Reshaping an antibody interface against a DUF2325 protein

A methionine opened the target's chain, and in the starting model its flexible, sulfur-containing side chain lay among aromatic rings of the binder. The target was a DUF2325 domain-containing protein from Pseudomonadota, and the binder was an antibody Fv. All structures and binding outcomes described here were computed rather than measured.

Target sequence: MKALIVGADRIEPIRQELEQHAHFTKTEHWSGRKVGDEKRTIPTGTRLIVVICDRINHKLLRNVREQARRQDLPMVYAHHSLLEVREKLANLQLGVAH

Starting antibody: VH: QVQLVQSGAEVKKPGASVKVSCKASGYTFRKFVINWMRQAPGQGLEWMGWIFPYFDEAKYADKFQGRVTFTLDTSISTAYMELSRLRSDDTAVYYCARLVLQENLFDYWGQGTLVTVSS VL: DVVMTQSPLSLPVTLGQPASISCRSSQSLLLTDGTYSLHWYLQKPGQSPQLLIYKASNRASGVPDRFSGSGSGTDFTLKISRVEAEDVGVYYCMQYIKGPATFGQGTKLEIK

Numbering runs sequentially along each chain. Antibody residues are marked heavy or light, and all others belong to the target. Each round made one change to the template, the best design up to that point.

At the start, heavy CDR2 covered target Met1, Phe24, Arg47 and Leu94. Heavy CDR1 and CDR3 lay along the stretch from Leu92 to Ala97, with CDR3 also reaching Gln20 and His23. Light CDR1 met Glu17, Gln20 and Arg86 on the target's helices.

In round 1, serine in place of light Thr32 scored below the template and was dropped. The threonine had hydrogen-bonded to target Glu17 and Arg86 and, through its backbone, to Gln20. Serine kept the hydroxyl but lacked the methyl group that may have oriented it. The variant could not be positioned reliably, so this explanation remained tentative.

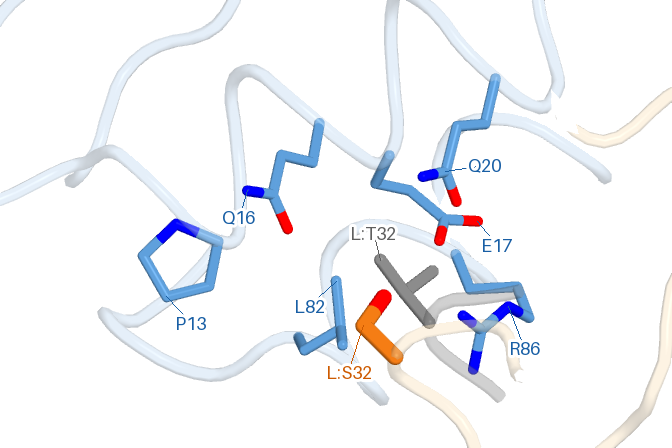
Serine (orange) in place of light Thr32 (gray), with target residues including Glu17, Gln20 and Arg86 in blue. Only one of the repeated predictions is pictured each time, with dashes for its possible hydrogen bonds; only those that persist from model to model count as bonds in the text.

Round 2 put aspartate in place of heavy Glu57, and predicted binding was essentially unchanged. The CDR2 glutamate had rested against target Met1 and formed a salt bridge with Arg47. Aspartate, one methylene shorter, retained only the Met1 contact, yet losing the bridge carried no evident cost. The template kept glutamate.

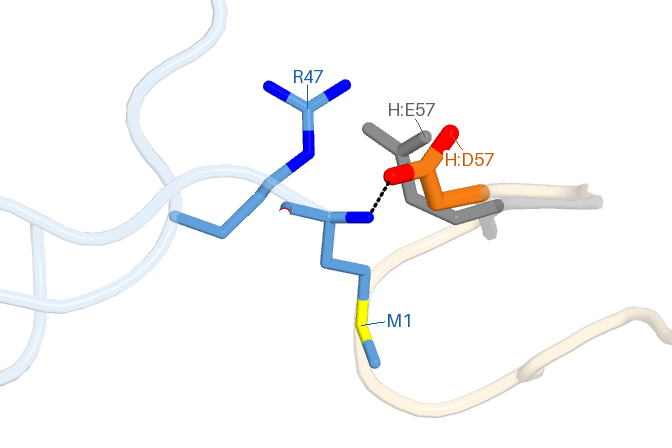
Aspartate in place of heavy Glu57, with target Met1 and Arg47.

Threonine in place of light Pro100, in round 3, was predicted to improve binding greatly and entered the template. Neither residue at this CDR3 position held a steady contact with the target. Nearby, however, light Tyr96 gained a hydrogen bond to His23, and light Lys98 settled against Glu19. Because proline restricts the backbone, its replacement may have let the loop present these neighbors more favorably.

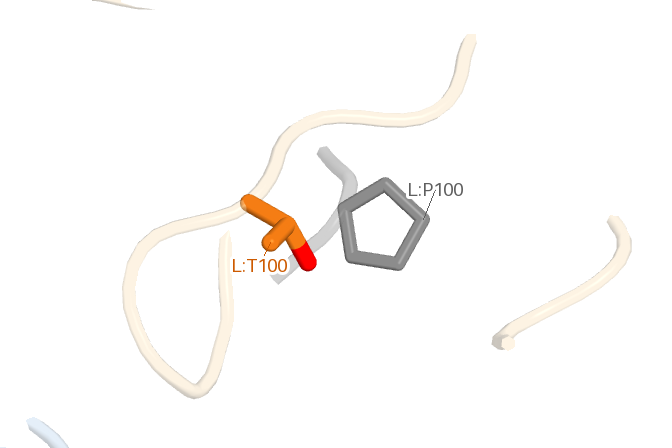
Threonine in place of light Pro100, with no target residue near enough to be shown.

In round 4, glycine in place of heavy Leu99 was expected to reduce affinity, and leucine stayed. In the template this CDR3 leucine only grazed target His23 and Gly95. Glycine made no lasting contact, although the backbone of heavy Gln102 gained a hydrogen bond to His21. With so little direct contact lost, the penalty may have come from a more flexible, less well supported loop.

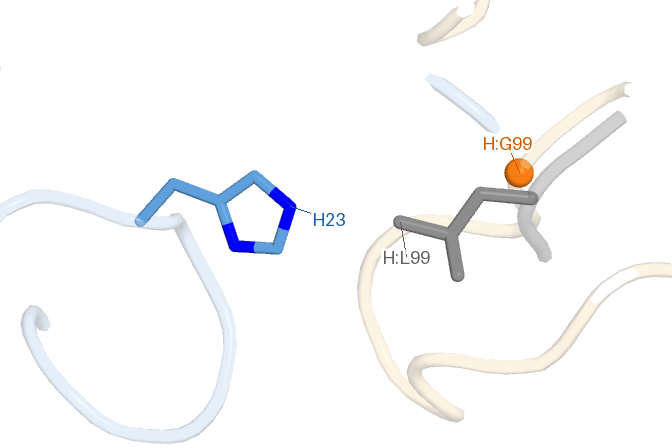
Glycine in place of heavy Leu99, beside target His23.

Round 5 tried phenylalanine in place of heavy Tyr54, which scored level with the template and was not adopted. Both rings lay against target Leu94. The tyrosine hydroxyl, the only difference between them, apparently added little to this nonpolar contact.

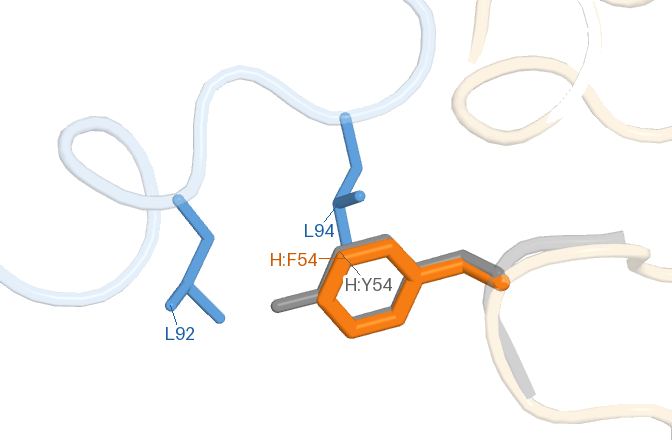
Phenylalanine in place of heavy Tyr54, near target Leu92 and Leu94.

With threonine in place of light Asp33, round 6 left expected affinity about where it was. Each residue merely brushed target His21 and Arg86. An aspartate near an arginine can suggest a useful charge pair, but this CDR1 position seemed too peripheral for its charge to matter much. The template was unaltered.

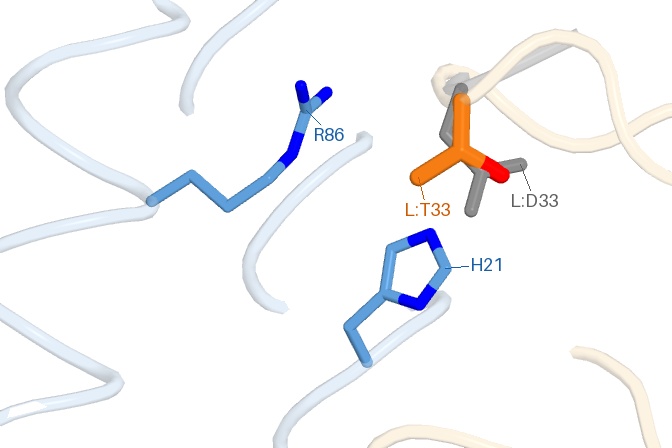
Threonine in place of light Asp33, with target His21 and Arg86.

Glutamate in place of heavy Tyr54 made no appreciable difference to predicted binding in round 7, so tyrosine remained. Glutamate leaned on target Leu94 as the ring had, presumably through its methylene groups. Together with round 5, this suggested that the position required neither a hydroxyl nor an aromatic ring.

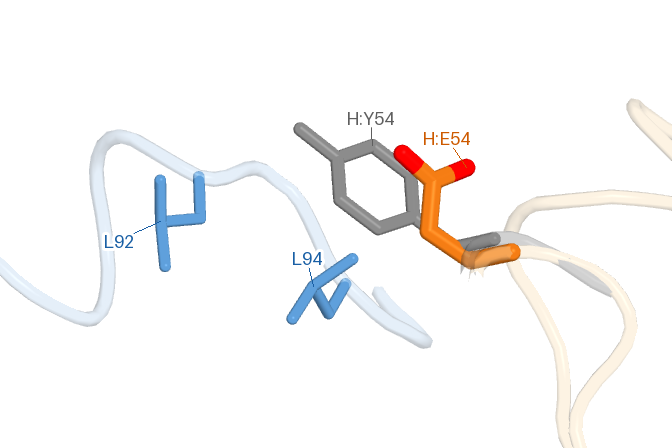
Glutamate in place of heavy Tyr54, near target Leu92 and Leu94.

In round 8, threonine in place of heavy Val100 scored on a par with the template and was set aside. Valine had packed against target Ala97, whereas the similarly shaped but more polar threonine only skimmed Gly95 and Ala97. Heavy Leu101 also lost contact with Ala22. These small CDR3 contacts appeared to be dispensable.

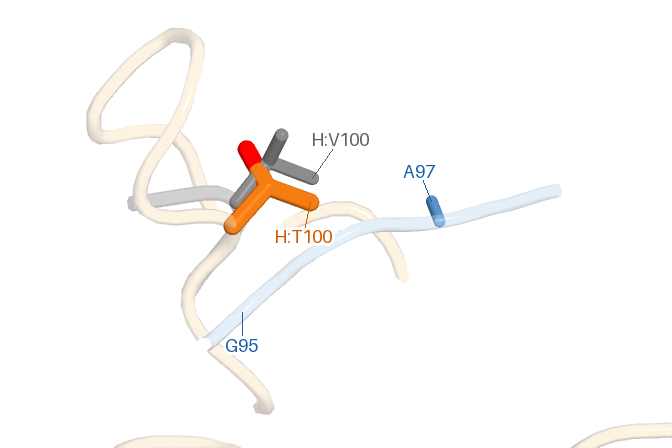
Threonine in place of heavy Val100, beside target Gly95 and Ala97.

Round 9 introduced serine in place of light Tyr96, with little effect on expected affinity. Tyrosine had both touched and hydrogen-bonded to target His23, while the much shorter serine had no regular partner on the target. Heavy Leu99 now packed against His23, which may have compensated. Tyrosine was retained, but the result cast doubt on its hydrogen bond as the sole source of the gain in round 3.

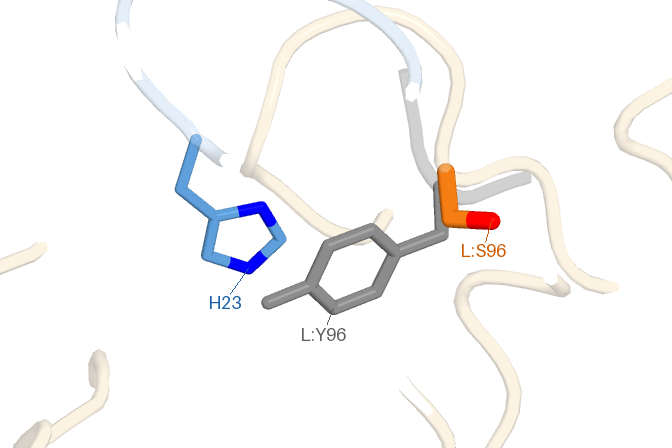
Serine in place of light Tyr96, with target His23.

Round 10 again put aspartate in place of heavy Glu57, and the variant scored above the template and replaced it. This time aspartate preserved glutamate's packing on target Met1 and Arg47 as well as the salt bridge, while heavy Leu101 lost its Ala22 contact. A shorter side chain may have formed the same bridge with less loss of freedom. The design differed from that of round 2 only by light Thr100, so the predicted value of a heavy-chain change had depended on the light chain.

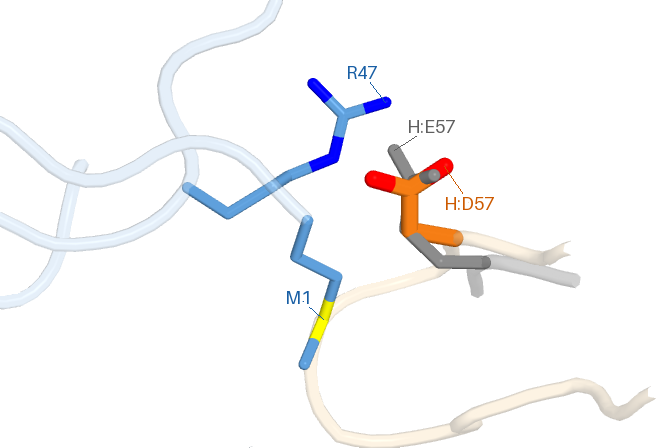
Aspartate in place of heavy Glu57, alongside target Met1 and Arg47.

Asparagine in place of heavy Phe55, in round 11, was predicted to impair binding and was discarded. The ring had nestled among target Met1, Phe24, Arg47, Pro74 and Leu94, with its backbone hydrogen-bonded to Arg47. Asparagine kept only the packing on Phe24 and Arg47 and formed a hydrogen bond to the His23 backbone. The antibody shifted: heavy Trp50 and heavy Phe52 left Met1, gaining Thr25 and His23 respectively, and heavy Asp57 no longer packed against Arg47. A small amide probably could not anchor CDR2 in this largely hydrophobic patch.

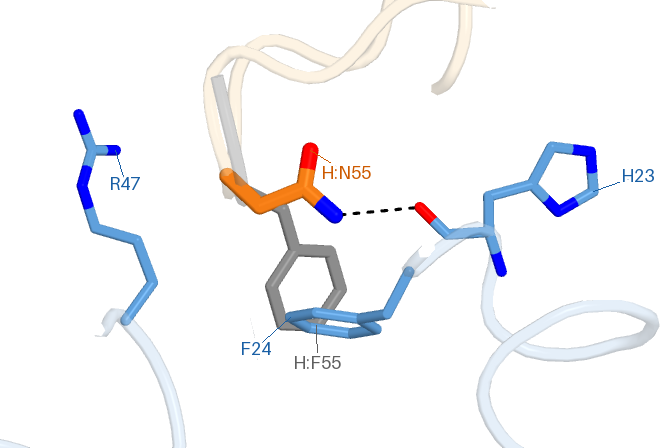
Asparagine in place of heavy Phe55, with the old binder laid onto the new pose and target His23, Phe24 and Arg47 shown.

In round 12, tyrosine in place of heavy Phe32 scored about the same as the template. The CDR1 ring stayed against target Gly95 and Val96 and added a hydrogen bond to the Val96 backbone. Heavy Val2 and heavy Arg98 also reached target His98, and the heavy Asp56 backbone bonded to Arg47. Exposed hydrogen bonds often just replace bonds to water, which may explain why the additions brought no benefit. Phenylalanine stayed.

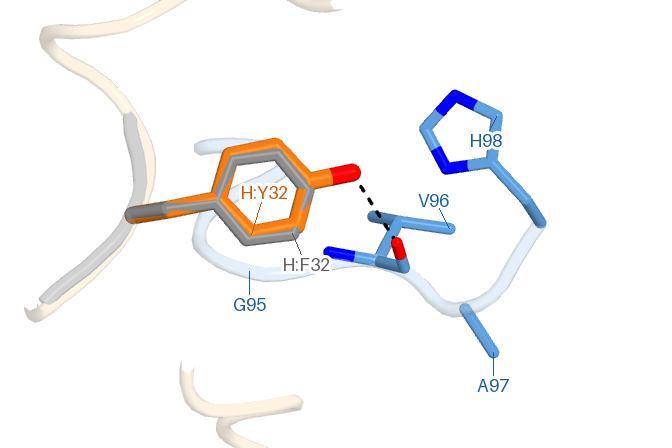
Tyrosine in place of heavy Phe32, with target Gly95, Val96, Ala97 and His98.

Round 13 tested tyrosine in place of heavy Phe55, a change that was expected to enhance affinity and was carried forward. Tyrosine touched the same target residues, Met1, Phe24, Arg47, Pro74 and Leu94, and kept the backbone hydrogen bond to Arg47. The ring's fit was thus preserved, but no partner appeared for the hydroxyl, and the contacts did not explain the gain.

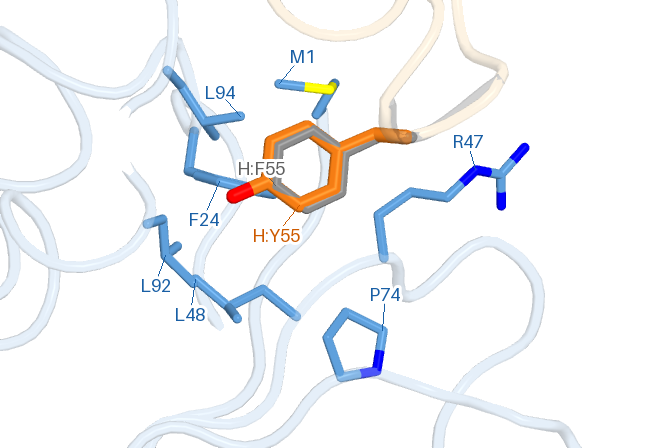
Tyrosine in place of heavy Phe55, among target residues including Met1, Phe24, Arg47, Pro74 and Leu94.

Serine in place of heavy Trp50 scored below the template in round 14 and was not kept. The broad indole in CDR2 had spanned target Met1 and His23, whereas serine scarcely reached His23. Heavy Val33 and heavy Phe52 picked up His23, and heavy Lys59 met Thr25, but heavy Lys31 lost its packing on Leu94, as did heavy Asp57 on Arg47. The new contacts apparently could not make up for the missing ring.

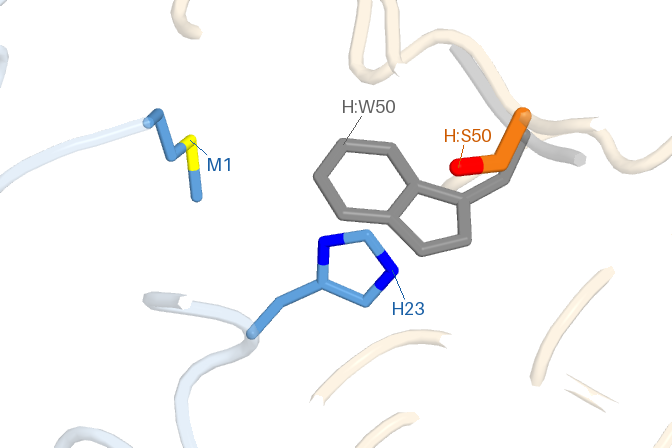
Serine in place of heavy Trp50, with target Met1 and His23.

In round 15, tyrosine in place of heavy Asn104 was predicted to impair binding severely, and asparagine remained. Its compact amide in CDR3 had hydrogen-bonded to the backbone of target Gln20. Tyrosine instead lay against His21 and bonded to it, while light Thr32 lost a hydrogen bond to Gln20. The bulky ring probably disturbed a polar network in which both antibody chains held the end of the target helix.

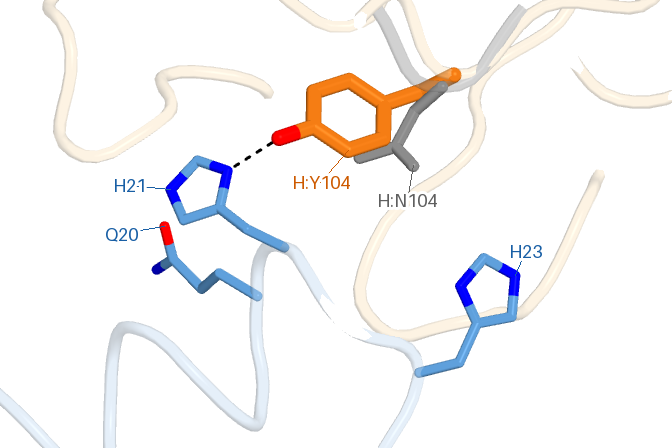
Tyrosine in place of heavy Asn104, near target Gln20, His21 and His23.

Round 16 put glutamine in place of heavy Trp50, which scored far below the template and was rejected. Glutamine touched and hydrogen-bonded to target His23 but gave up Met1. Neighboring residues gained the same contacts as in round 14, and heavy Asp57 again lost its packing on Arg47. In addition, light Thr32 lost its bond to Glu17 and light Tyr96 its packing on His23. Both polar replacements suggested a need for the indole against Met1, and the disturbance of the light chain may explain the steeper fall here.

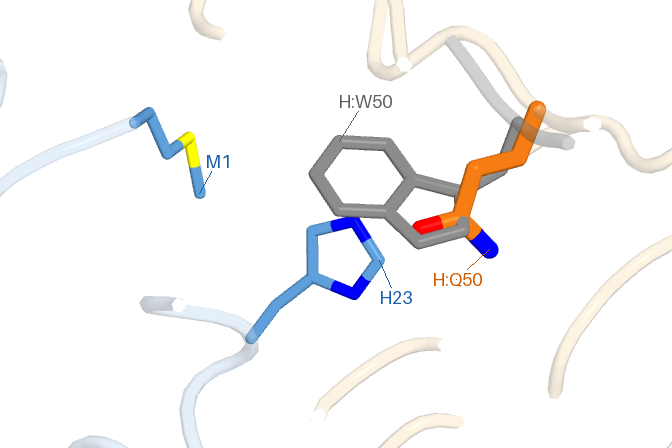
Glutamine in place of heavy Trp50, with target Met1 and His23.

Tryptophan in place of heavy Tyr55, in round 17, was expected to reduce affinity sharply, so tyrosine stayed. The indole kept all of tyrosine's partners and added target Leu48 and Leu92, while heavy Leu101 gained His23. The contacts alone did not account for the loss. Since asparagine had also fared poorly, one inference was that the patch suited a single aromatic ring and accepted a larger one only with strain.

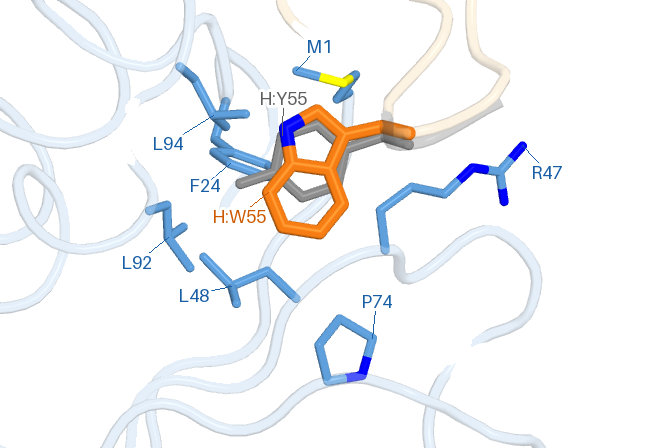
Tryptophan in place of heavy Tyr55, among target residues including Met1, Phe24, Leu48, Leu92 and Leu94.

In round 18, phenylalanine in place of heavy Leu101 was predicted to impair binding and was not adopted. Like leucine, it rested on target Leu94 and Gly95 and shared a main-chain hydrogen bond with Gly95. It also extended to His21, Ala22 and His23, where the rigid ring may have crowded the target or shielded polar groups from water.

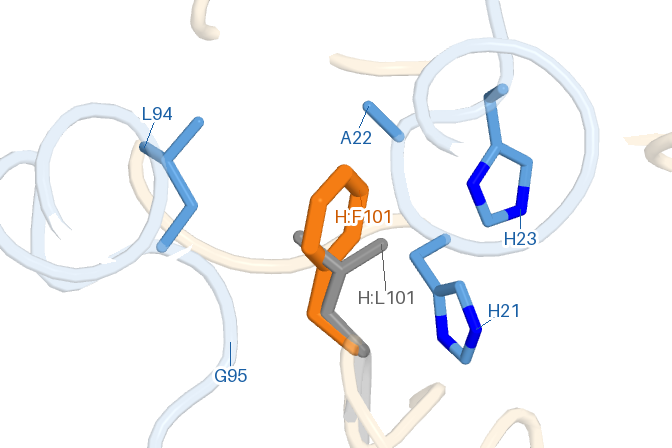
Phenylalanine in place of heavy Leu101, with target His21, Ala22, His23, Leu94 and Gly95.

The best design overall was the template established in round 13. It carried threonine in place of light Pro100, aspartate in place of heavy Glu57 and tyrosine in place of heavy Phe55. It scored far above the starting antibody, and its interface was modelled with moderate confidence.

Final antibody: VH: QVQLVQSGAEVKKPGASVKVSCKASGYTFRKFVINWMRQAPGQGLEWMGWIFPYYDDAKYADKFQGRVTFTLDTSISTAYMELSRLRSDDTAVYYCARLVLQENLFDYWGQGTLVTVSS VL: DVVMTQSPLSLPVTLGQPASISCRSSQSLLLTDGTYSLHWYLQKPGQSPQLLIYKASNRASGVPDRFSGSGSGTDFTLKISRVEAEDVGVYYCMQYIKGTATFGQGTKLEIK

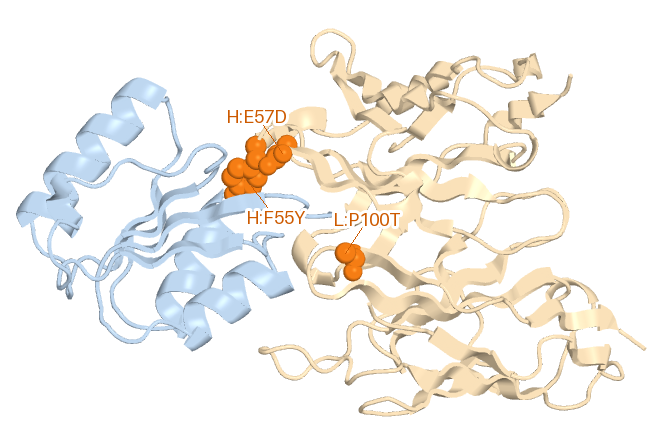
The whole final complex, with the target pale blue, the antibody pale orange and the side chains that differ from the start as orange spheres.

For this target, the predictions favored an aromatic heavy CDR2 around Met1: tryptophan at heavy 50, a single ring at heavy 55, preferably tyrosine, and a short acidic side chain at heavy 57 facing Arg47. That preference for aspartate emerged only with threonine at light 100, which gave the largest predicted gain without a steady contact of its own. Around Gln20 they favored the compact hydrogen-bonding residues heavy Asn104 and, less certainly, light Thr32. Leucine was preferred at heavy 99 and heavy 101, the latter joining heavy Lys31 in main-chain bonds to Gly95. Heavy 32, 54 and 100 and light 33 and 96 tolerated the changes tried. The predictions disfavored smaller polar residues at heavy 50 and 55, glycine at heavy 99, and bulkier rings at heavy 55, 101 and 104, even where those rings touched more of the target.